# Tuning a minibinder against the LeuA allosteric domain

The target is a protein from Actinomycetota that contains the allosteric (dimerisation) domain of 2-isopropylmalate synthase, LeuA, an enzyme of leucine biosynthesis.

Target sequence: METLKELEYAGYHFEVADASLELLMRAAAGWTQDYFTLESFSVNVGHRSGSGSRAWNEVAVEVETEATVKVQVGDERLEATGRGNGPVNALDAALRSVLEGWFPQLDRLHLTDFKVRVLETRQGTAAVTRVLIDTTNGERTWTTIGVSENIIEASWQALVDSLVYGILHTPA

The site combines the exposed edge of a β-strand with a neighbouring, largely hydrophobic patch of helix and strand. We begin with a 71-residue minibinder.

Starting binder: MKRIMTIEEANEILLPFLLGEDPDPYSYTIHYDVKEKHITVVRSYDNDIKEKLVLKFDKNGAVYAIIRSIQ

The predicted pose of the binder on its target:
Amino acid sequence: METLKELEYAGYHFEVADASLELLMRAAAGWTQDYFTLESFSVNVGHRSGSGSRAWNEVAVEVETEATVKVQVGDERLEATGRGNGPVNALDAALRSVLEGWFPQLDRLHLTDFKVRVLETRQGTAAVTRVLIDTTNGERTWTTIGVSENIIEASWQALVDSLVYGILHTPA
Amino acid sequence: MKRIMTIEEANEILLPFLLGEDPDPYSYTIHYDVKEKHITVVRSYDNDIKEKLVLKFDKNGAVYAIIRSIQ
Repeated sequence: METLKELEYAGYHFEVADASLELLMRAAAGWTQDYFTLESFSVNVGHRSGSGSRAWNEVAVEVETEATVKVQVGDERLEATGRGNGPVNALDAALRSVLEGWFPQLDRLHLTDFKVRVLETRQGTAAVTRVLIDTTNGERTWTTIGVSENIIEASWQALVDSLVYGILHTPA
Repeated sequence: MKRIMTIEEANEILLPFLLGEDPDPYSYTIHYDVKEKHITVVRSYDNDIKEKLVLKFDKNGAVYAIIRSIQ
């Protein structure tokens, strides 16, 4: 239980992140998930012009977000692309695309909230970012948390844990 | 050209992107390698690469960036 106090000192807030707390306690009891491993990802955000019949009007206002993930499932390394209206949504779509053949219960999950907050450290030397993601499978709603000085790392930690918790607690 | 960037400066560049804000006039590509803990950010204007940001941690939490002008 020393780990829980250390994490809360570092910026974790488990009172609002019930799924992350459960996963932490399971890890302390010797369980680690082996459903998948995220190896890398890329996200592209920008305006796209000159392609197709929509270019004249939609270039001025259209923001496109596309994510590509590389994931290991068992002995296989897989790659998938997803799109969304933001980086986390696109990454979520890409992860689901690569995982849904192995874990069809993921089809029932959807993200319902995404919050980012930059926190001051206790020593005031470096900012720490806290990311919270809310997810539901239609019957259960849970919150995961990522904490890192790197806002991108905090985000993928919270997202991966949301899917892990969903796989663990959603009937296939 | 290389300069050391604080993590706060890096997060200020990344926060609007993460929130899905319109990046106009730029496009962004972010690549994260989990094993190497590398974040590569490429920000381009009109498909030209203007800068590349590589984030690395050291034991003191320092982050640095490598910025390359294409002009």

The binder's second strand pairs with the target's edge strand around Phe41 to Val45, while its first helix lies against the target's Val116 and Ile151. Each step makes one or more swaps in the incumbent, the best design so far, and is judged against it. All structures here are models, and every statement about binding is a prediction drawn from them, not a measurement.

## The paired strands

Step 1 is T29N. The binder's Thr29, on the pairing strand, hydrogen-bonds to the target's Asn44. The binder with T29N should bind more avidly than the starting design, and it becomes the incumbent. Asn29 only grazes the target's Val43 and Asn44 in this model. An amide is a reasonable neighbour for another amide, but these contacts do not explain the gain.

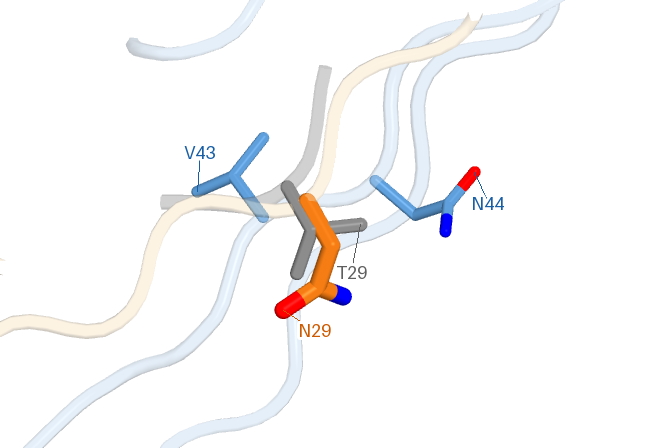
T29N beside the target's Val43 and Asn44, with the old side chain gray, the new one orange and target residues blue. The close-ups each come from a single predicted structure, whose polar contacts are dashed; a bond that most other predictions lack is treated as absent in the text.

Step 2 is I4E/I30L/H38I. The binder's Ile4 and His38, on its first and third strands, have no lasting contact with the target, while Ile30 shares a backbone hydrogen bond with the target's Val43. Edited this way, the binder is predicted to bind more strongly, and all three swaps are carried forward.

Leu30 keeps the backbone bond, and Glu4 and Ile38 stay off the target. Elsewhere, the binder's Asn11, Tyr32 and Phe57 pick up contacts with the target's Ile151, Glu153 and Glu149 respectively, while some around the target's Val45, His47 and Val63 fade. The binder may be seated a little differently, but no single swap can take the credit.

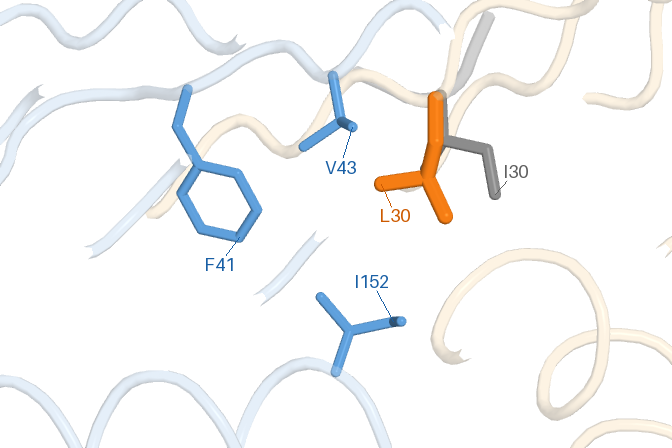
I30L with the target's Phe41, Val43 and Ile152.

## The helix and the strand beside it

Step 3 is N11V. Asn11, in the binder's helix, rests against the target's Ile151 and hydrogen-bonds to Thr129 and to the backbone of Glu149 and Ile151. The variant's modelled grip loosens sharply, so Asn11 stays. Val11 merely brushes the target's Val118 and Ile151. Valine is shorter and has no polar side-chain atoms, so it probably both fits less well and leaves the target's backbone groups without a partner.

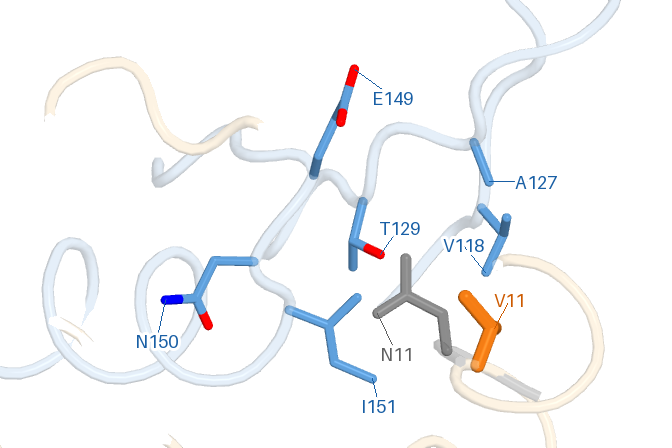
N11V among the target's Val118, Ala127, Thr129, Glu149, Asn150 and Ile151.

Step 4 is L30A, at the binder residue whose backbone pairs with the target's Val43. The computed verdict is greatly reduced binding, and Leu30 is kept. Ala30 still makes the backbone bond, but the binder's Ile7 loses the target's Glu149, and Asn11 loses its bonds to the target's backbone. Leucine's bulk likely fills space that helps position the helix, which strand pairing alone cannot do.

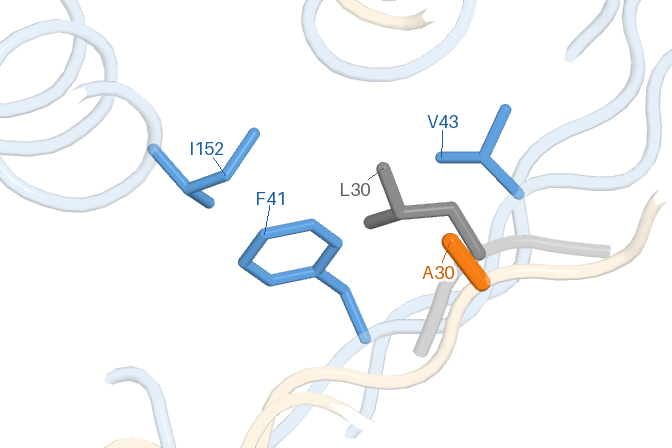
L30A with the target's Phe41, Val43 and Ile152.

Step 5 is L18F. The binder's Leu18, near the end of the helix, nestles against the target's Phe114, Ile151 and Ser155. Under L18F, the interface is expected to become much weaker, and the swap is dropped.

Phe18 keeps those neighbours and also reaches the target's Pro87, Val88 and Ile152. However, the binder's Asn11 comes away from Ile151, and Tyr32 loses a hydrogen bond to the target's Asn150. The ring may be too large for the hollow and push the helix out of place. Touching more residues need not mean fitting better.

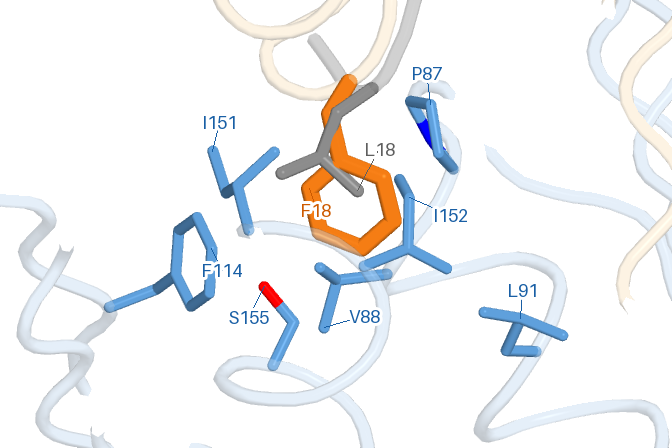
L18F among the target's Pro87, Val88, Leu91, Phe114, Ile151, Ile152 and Ser155.

## Loops at the rim

Step 6 is G20D/D22G/S27I. In the loop after the binder's helix, Gly20 skims the target's Pro87 and Asp22 skims His47. Ser27, on the pairing strand, lightly meets the target's Val45 and Gly46. The prediction is that this trio weakens binding, so the incumbent stands.

Asp20 now leans on the target's Gly86, Gly22 has no stable contact, and Ile27 remains a glancing neighbour of the edge strand. The binder's Asn11 also loses its bond to the target's Ile151. Moving a glycine could change the loop's preferred shape, though the three effects cannot be separated.

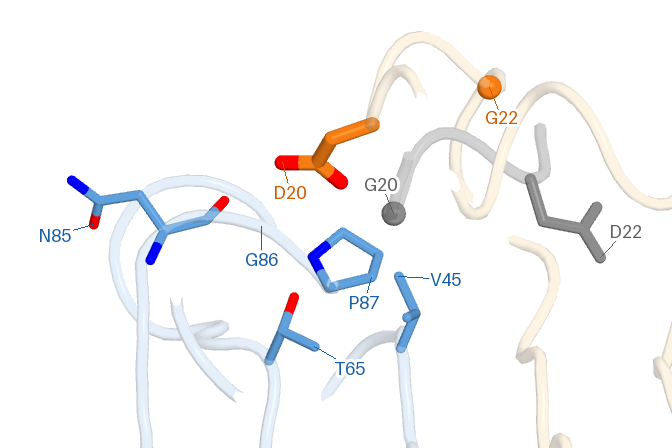
G20D and D22G with the target's Val45, Thr65, Asn85, Gly86 and Pro87.

Step 7 is D58K, a charge reversal in a binder loop that just reaches the target's Glu149. This binder should bind about as avidly as the incumbent, which keeps its place. Lys58 is equally marginal and forms no salt bridge. Opposite charges probably gain little when they remain loosely associated and exposed to water.

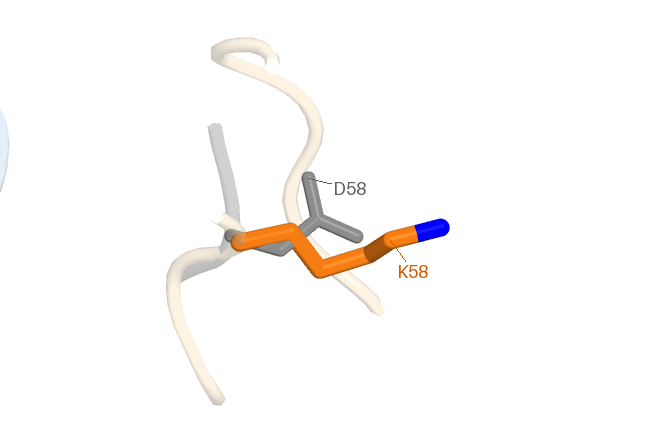
D58K, with no target residue close enough to be drawn.

## Side chains around Ile151 and Ile152

Step 8 is L18I, returning to the binder leucine that sits against the target's Phe114, Ile151 and Ser155. With this swap, the binder is predicted to bind about as strongly, and Leu18 remains. Ile18 keeps Phe114 and Ile151 and trades Ser155 for Val116 and Ile152. Set beside phenylalanine, this suggests that the hollow suits a medium-sized aliphatic side chain and tolerates different branching.

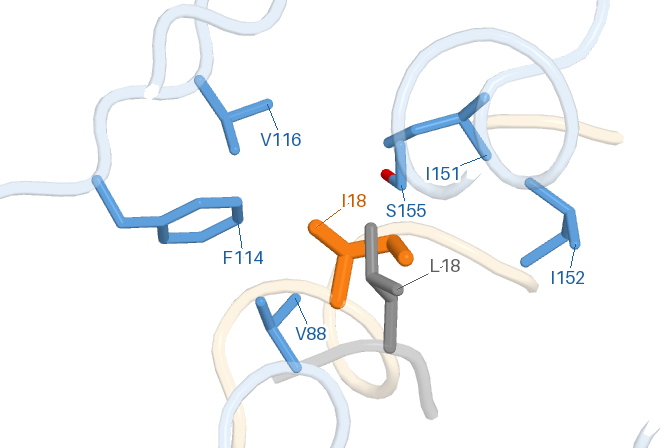
L18I among the target's Val88, Phe114, Val116, Ile151, Ile152 and Ser155.

Step 9 is Y32D. Tyr32, on the binder's pairing strand, makes a backbone bond with the target's Phe41, lies against Phe41, Ile152 and Trp156, and hydrogen-bonds to Asn150 and Glu153. The predicted grip loosens greatly, and the tyrosine stays.

Asp32 retains Phe41 and finds a hydrogen bond to Trp156, but loses Ile152, Asn150 and Glu153. Tyrosine seems to do two jobs, covering hydrophobic surface with its ring and reaching polar partners with its hydroxyl. Aspartate is too short for that, and it brings negative charge near the target's Glu153.

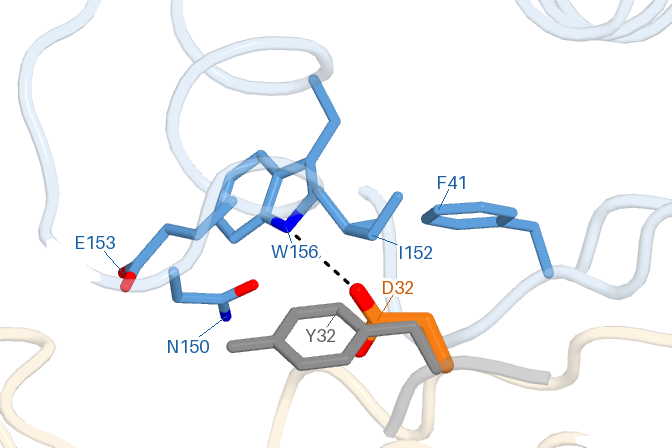
Y32D with the target's Phe41, Asn150, Ile152, Glu153 and Trp156.

Step 10 is L15P/Y26Q/F57Y. On the binder, Leu15 in the helix contacts the target's Val116 and Ile151, Tyr26 in a loop hydrogen-bonds through its backbone to His47, and Phe57 on the fourth strand rests on Glu149 and Asn150. The modelled verdict is reduced binding, and none of the swaps is kept.

Pro15 leaves the target, Gln26 only grazes His47, and Tyr57 retains Asn150 alone. The binder's Leu14 loses the target's Ile151, and Asn11 loses its bonds to the target's backbone. Proline cannot donate a helical hydrogen bond, which makes it a plausible but unproven culprit.

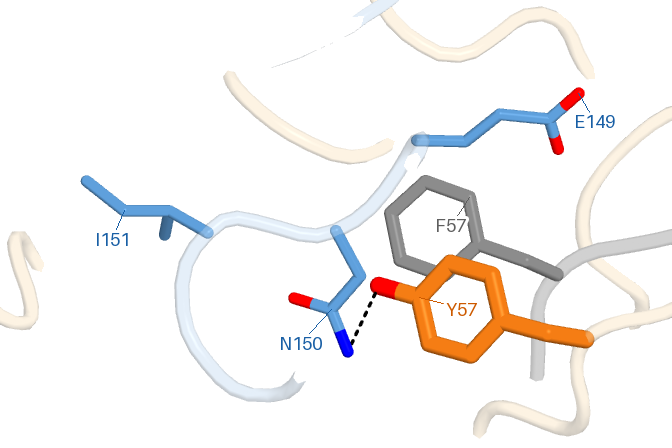
F57Y beside the target's Glu149, Asn150 and Ile151.

Step 11 is L18P/D22N/L30M. The binder's Leu18 occupies the hollow by the target's Phe114, Ile151 and Ser155, Asp22 brushes His47, and Leu30 pairs with Val43. Under these swaps, the computed interface becomes far weaker, so the incumbent is unchanged.

Pro18 touches only Ile151, and Asn22 stays peripheral. Met30 keeps the backbone bond and contacts the target's Phe41, Val43 and Ile152, while the binder's Tyr32 loses Asn150 and Ile152. An underfilled hollow and a disturbed helix could account for the result, although methionine may also be displacing the tyrosine.

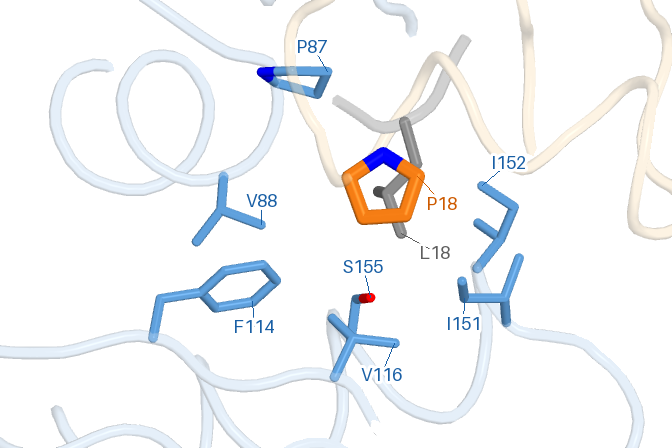
L18P among the target's Pro87, Val88, Phe114, Val116, Ile151, Ile152 and Ser155.

Step 12 is L18Y/Y32N/I39H. It changes the binder's Leu18 in the hollow, Tyr32 against the target's Phe41, Ile152 and Trp156, and Ile39, which meets the target's Ile152 from the third strand. The expectation is that this weakens binding severely, and it is discarded.

The model cannot place this binder reliably, so there are no new contacts to interpret. A ring at position 18 and a short polar residue at 32 each echo an earlier loss, but the blame cannot be apportioned.

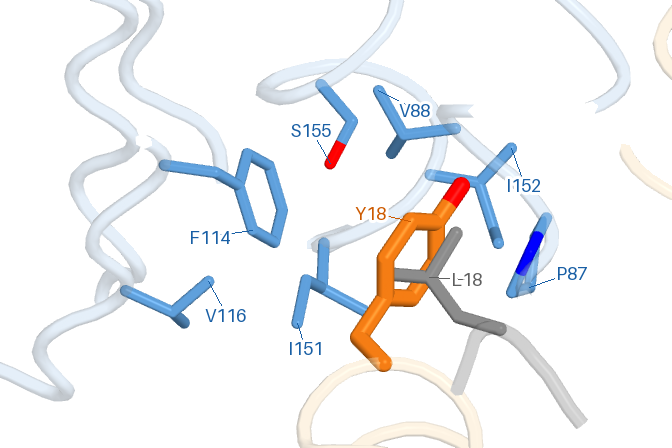
L18Y with the target's Pro87, Val88, Phe114, Val116, Ile151, Ile152 and Ser155.

Step 13 is L14F/P25S/K35R. Leu14 in the binder's helix lies against the target's Ile151, while the loop residues Pro25 and Lys35 skim the target's His47 and Glu39 respectively. This binder should bind less avidly than the incumbent and is set aside.

Phe14 reaches both Ile151 and Ile152, Ser25 drifts off the target, and Arg35 still only brushes Glu39. The binder's Tyr32 loses its bond to the target's Asn150, and Phe57 loses Glu149. Crowding by the new ring is one possible reading, though the loop swaps may contribute.

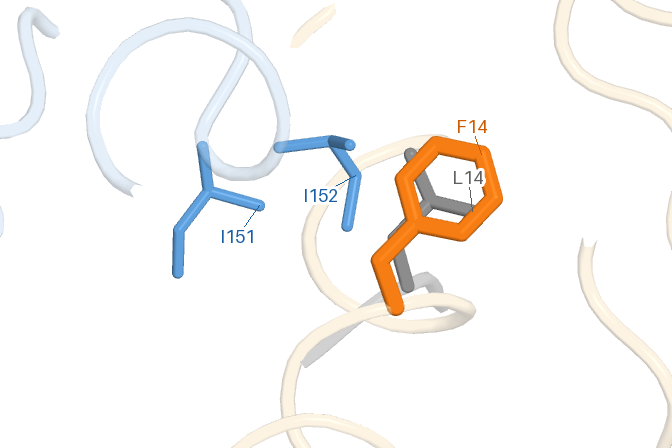
L14F against the target's Ile151 and Ile152.

## The flanks near Glu149 and His47

Step 14 is A62L. Ala62 sits in a binder loop with no persistent target contact. With this swap, the binder is predicted to bind more strongly, and it becomes the new incumbent.

Leu62 itself only just reaches the target's Glu149. The binder's Phe17, Leu19 and Asp24 gain contacts with the target's Val45, Val116 and His47 respectively, while Ile7 eases off Glu149 and Asn11 gives up its bonds to the target's backbone. The larger side chain may act indirectly, tilting the binder toward the far end of its helix. Those Asn11 bonds are evidently dispensable in this pose.

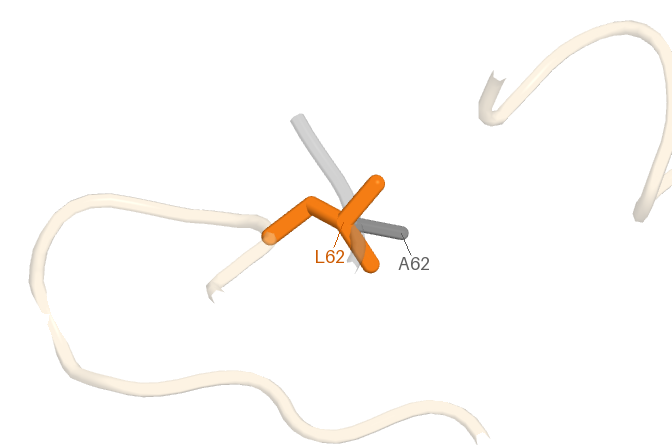
A62L, with the old binder laid onto the new pose and no target residue close enough to be drawn.

Step 15 is I7S. Ile7, early in the binder's helix, now has only a light contact with the target's Glu149. The variant's computed grip loosens, so Ile7 is retained.

Ser7 brushes the target's Ala126, Ala127 and Glu149. The binder's Asn11 recovers its hydrogen bonds to Thr129 and the target's backbone, but Phe17 loses the target's Val43, Val45 and Pro87. The helix seems to rock back, and the restored polar bonds apparently cannot repay the lost hydrophobic contact.

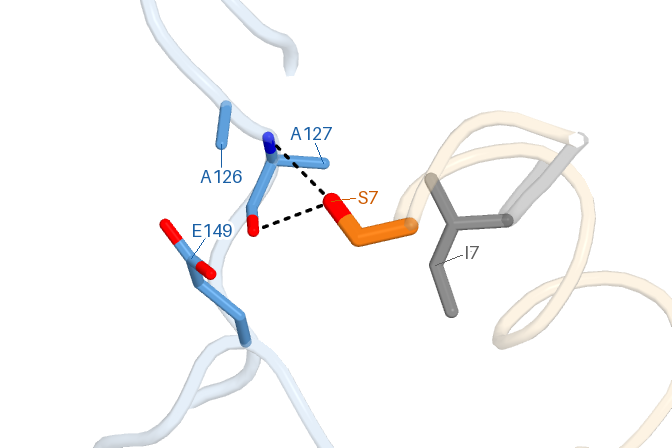
I7S near the target's Ala126, Ala127 and Glu149.

Step 16 is Y26L. In the incumbent, this binder loop tyrosine only grazes the target's His47. The predicted verdict is essentially unchanged binding, and Tyr26 stays. Leu26 makes a backbone hydrogen bond with His47, while the binder's Asp24 loses His47 and Asn29 loses the target's Asn44. These changes may simply cancel, and the aromatic ring appears to matter little.

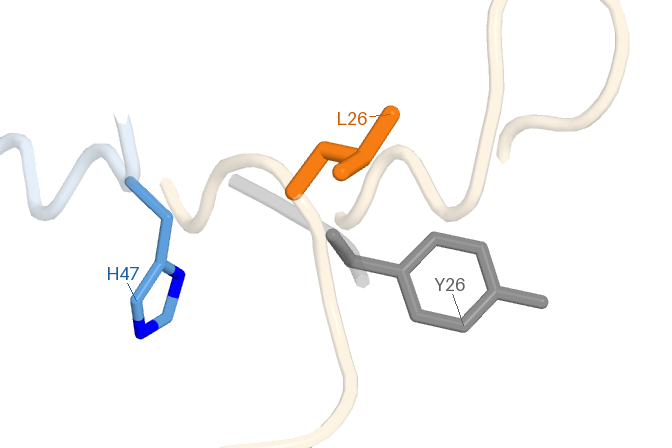
Y26L beside the target's His47.

## The interface as a whole

The best design is the incumbent from step 14, carrying I4E/T29N/I30L/H38I/A62L. It is predicted to bind far better than the starting binder, with a confidently modelled interface.

Final binder: MKREMTIEEANEILLPFLLGEDPDPYSYNLHYDVKEKIITVVRSYDNDIKEKLVLKFDKNGLVYAIIRSIQ

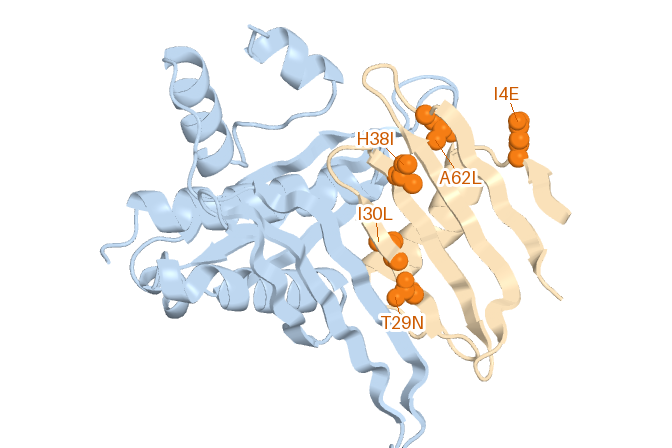
The whole final complex, with the target pale blue, the binder pale orange and side chains that differ from the start as orange spheres.

The predictions favor a binder strand that pairs with the target's Phe41, Val43 and Val45 and carries suitable side chains. In the final model, the binder's Asn29 hydrogen-bonds to the target's Asn44, and Leu30 supplies hydrophobic bulk against Ile152. Position 32 is best served by tyrosine, which covers the target's Phe41, Ile152 and Trp156 while bonding to Asn150 and Glu153.

Alongside the strand, they favor an intact helix with a hydrophobic face. The binder's Leu14, Leu15 and Leu19 cover the target's Ile151 and Val116, Phe17 meets Val43, Val45 and Pro87, and position 18 takes leucine or isoleucine. Asparagine is preferred to valine at binder position 11, even though its hydrogen bonds come and go. Ile7 and Leu62 appear to help seat the binder with little direct contact, whereas positions 26 and 58 tolerate the single swaps tried.

The models argue against an aromatic ring at binder position 18, against shrinking positions 7, 30 or 32 and, less directly, against proline in the helix. Above all, they favor side chains that fit without dislodging their neighbours' contacts.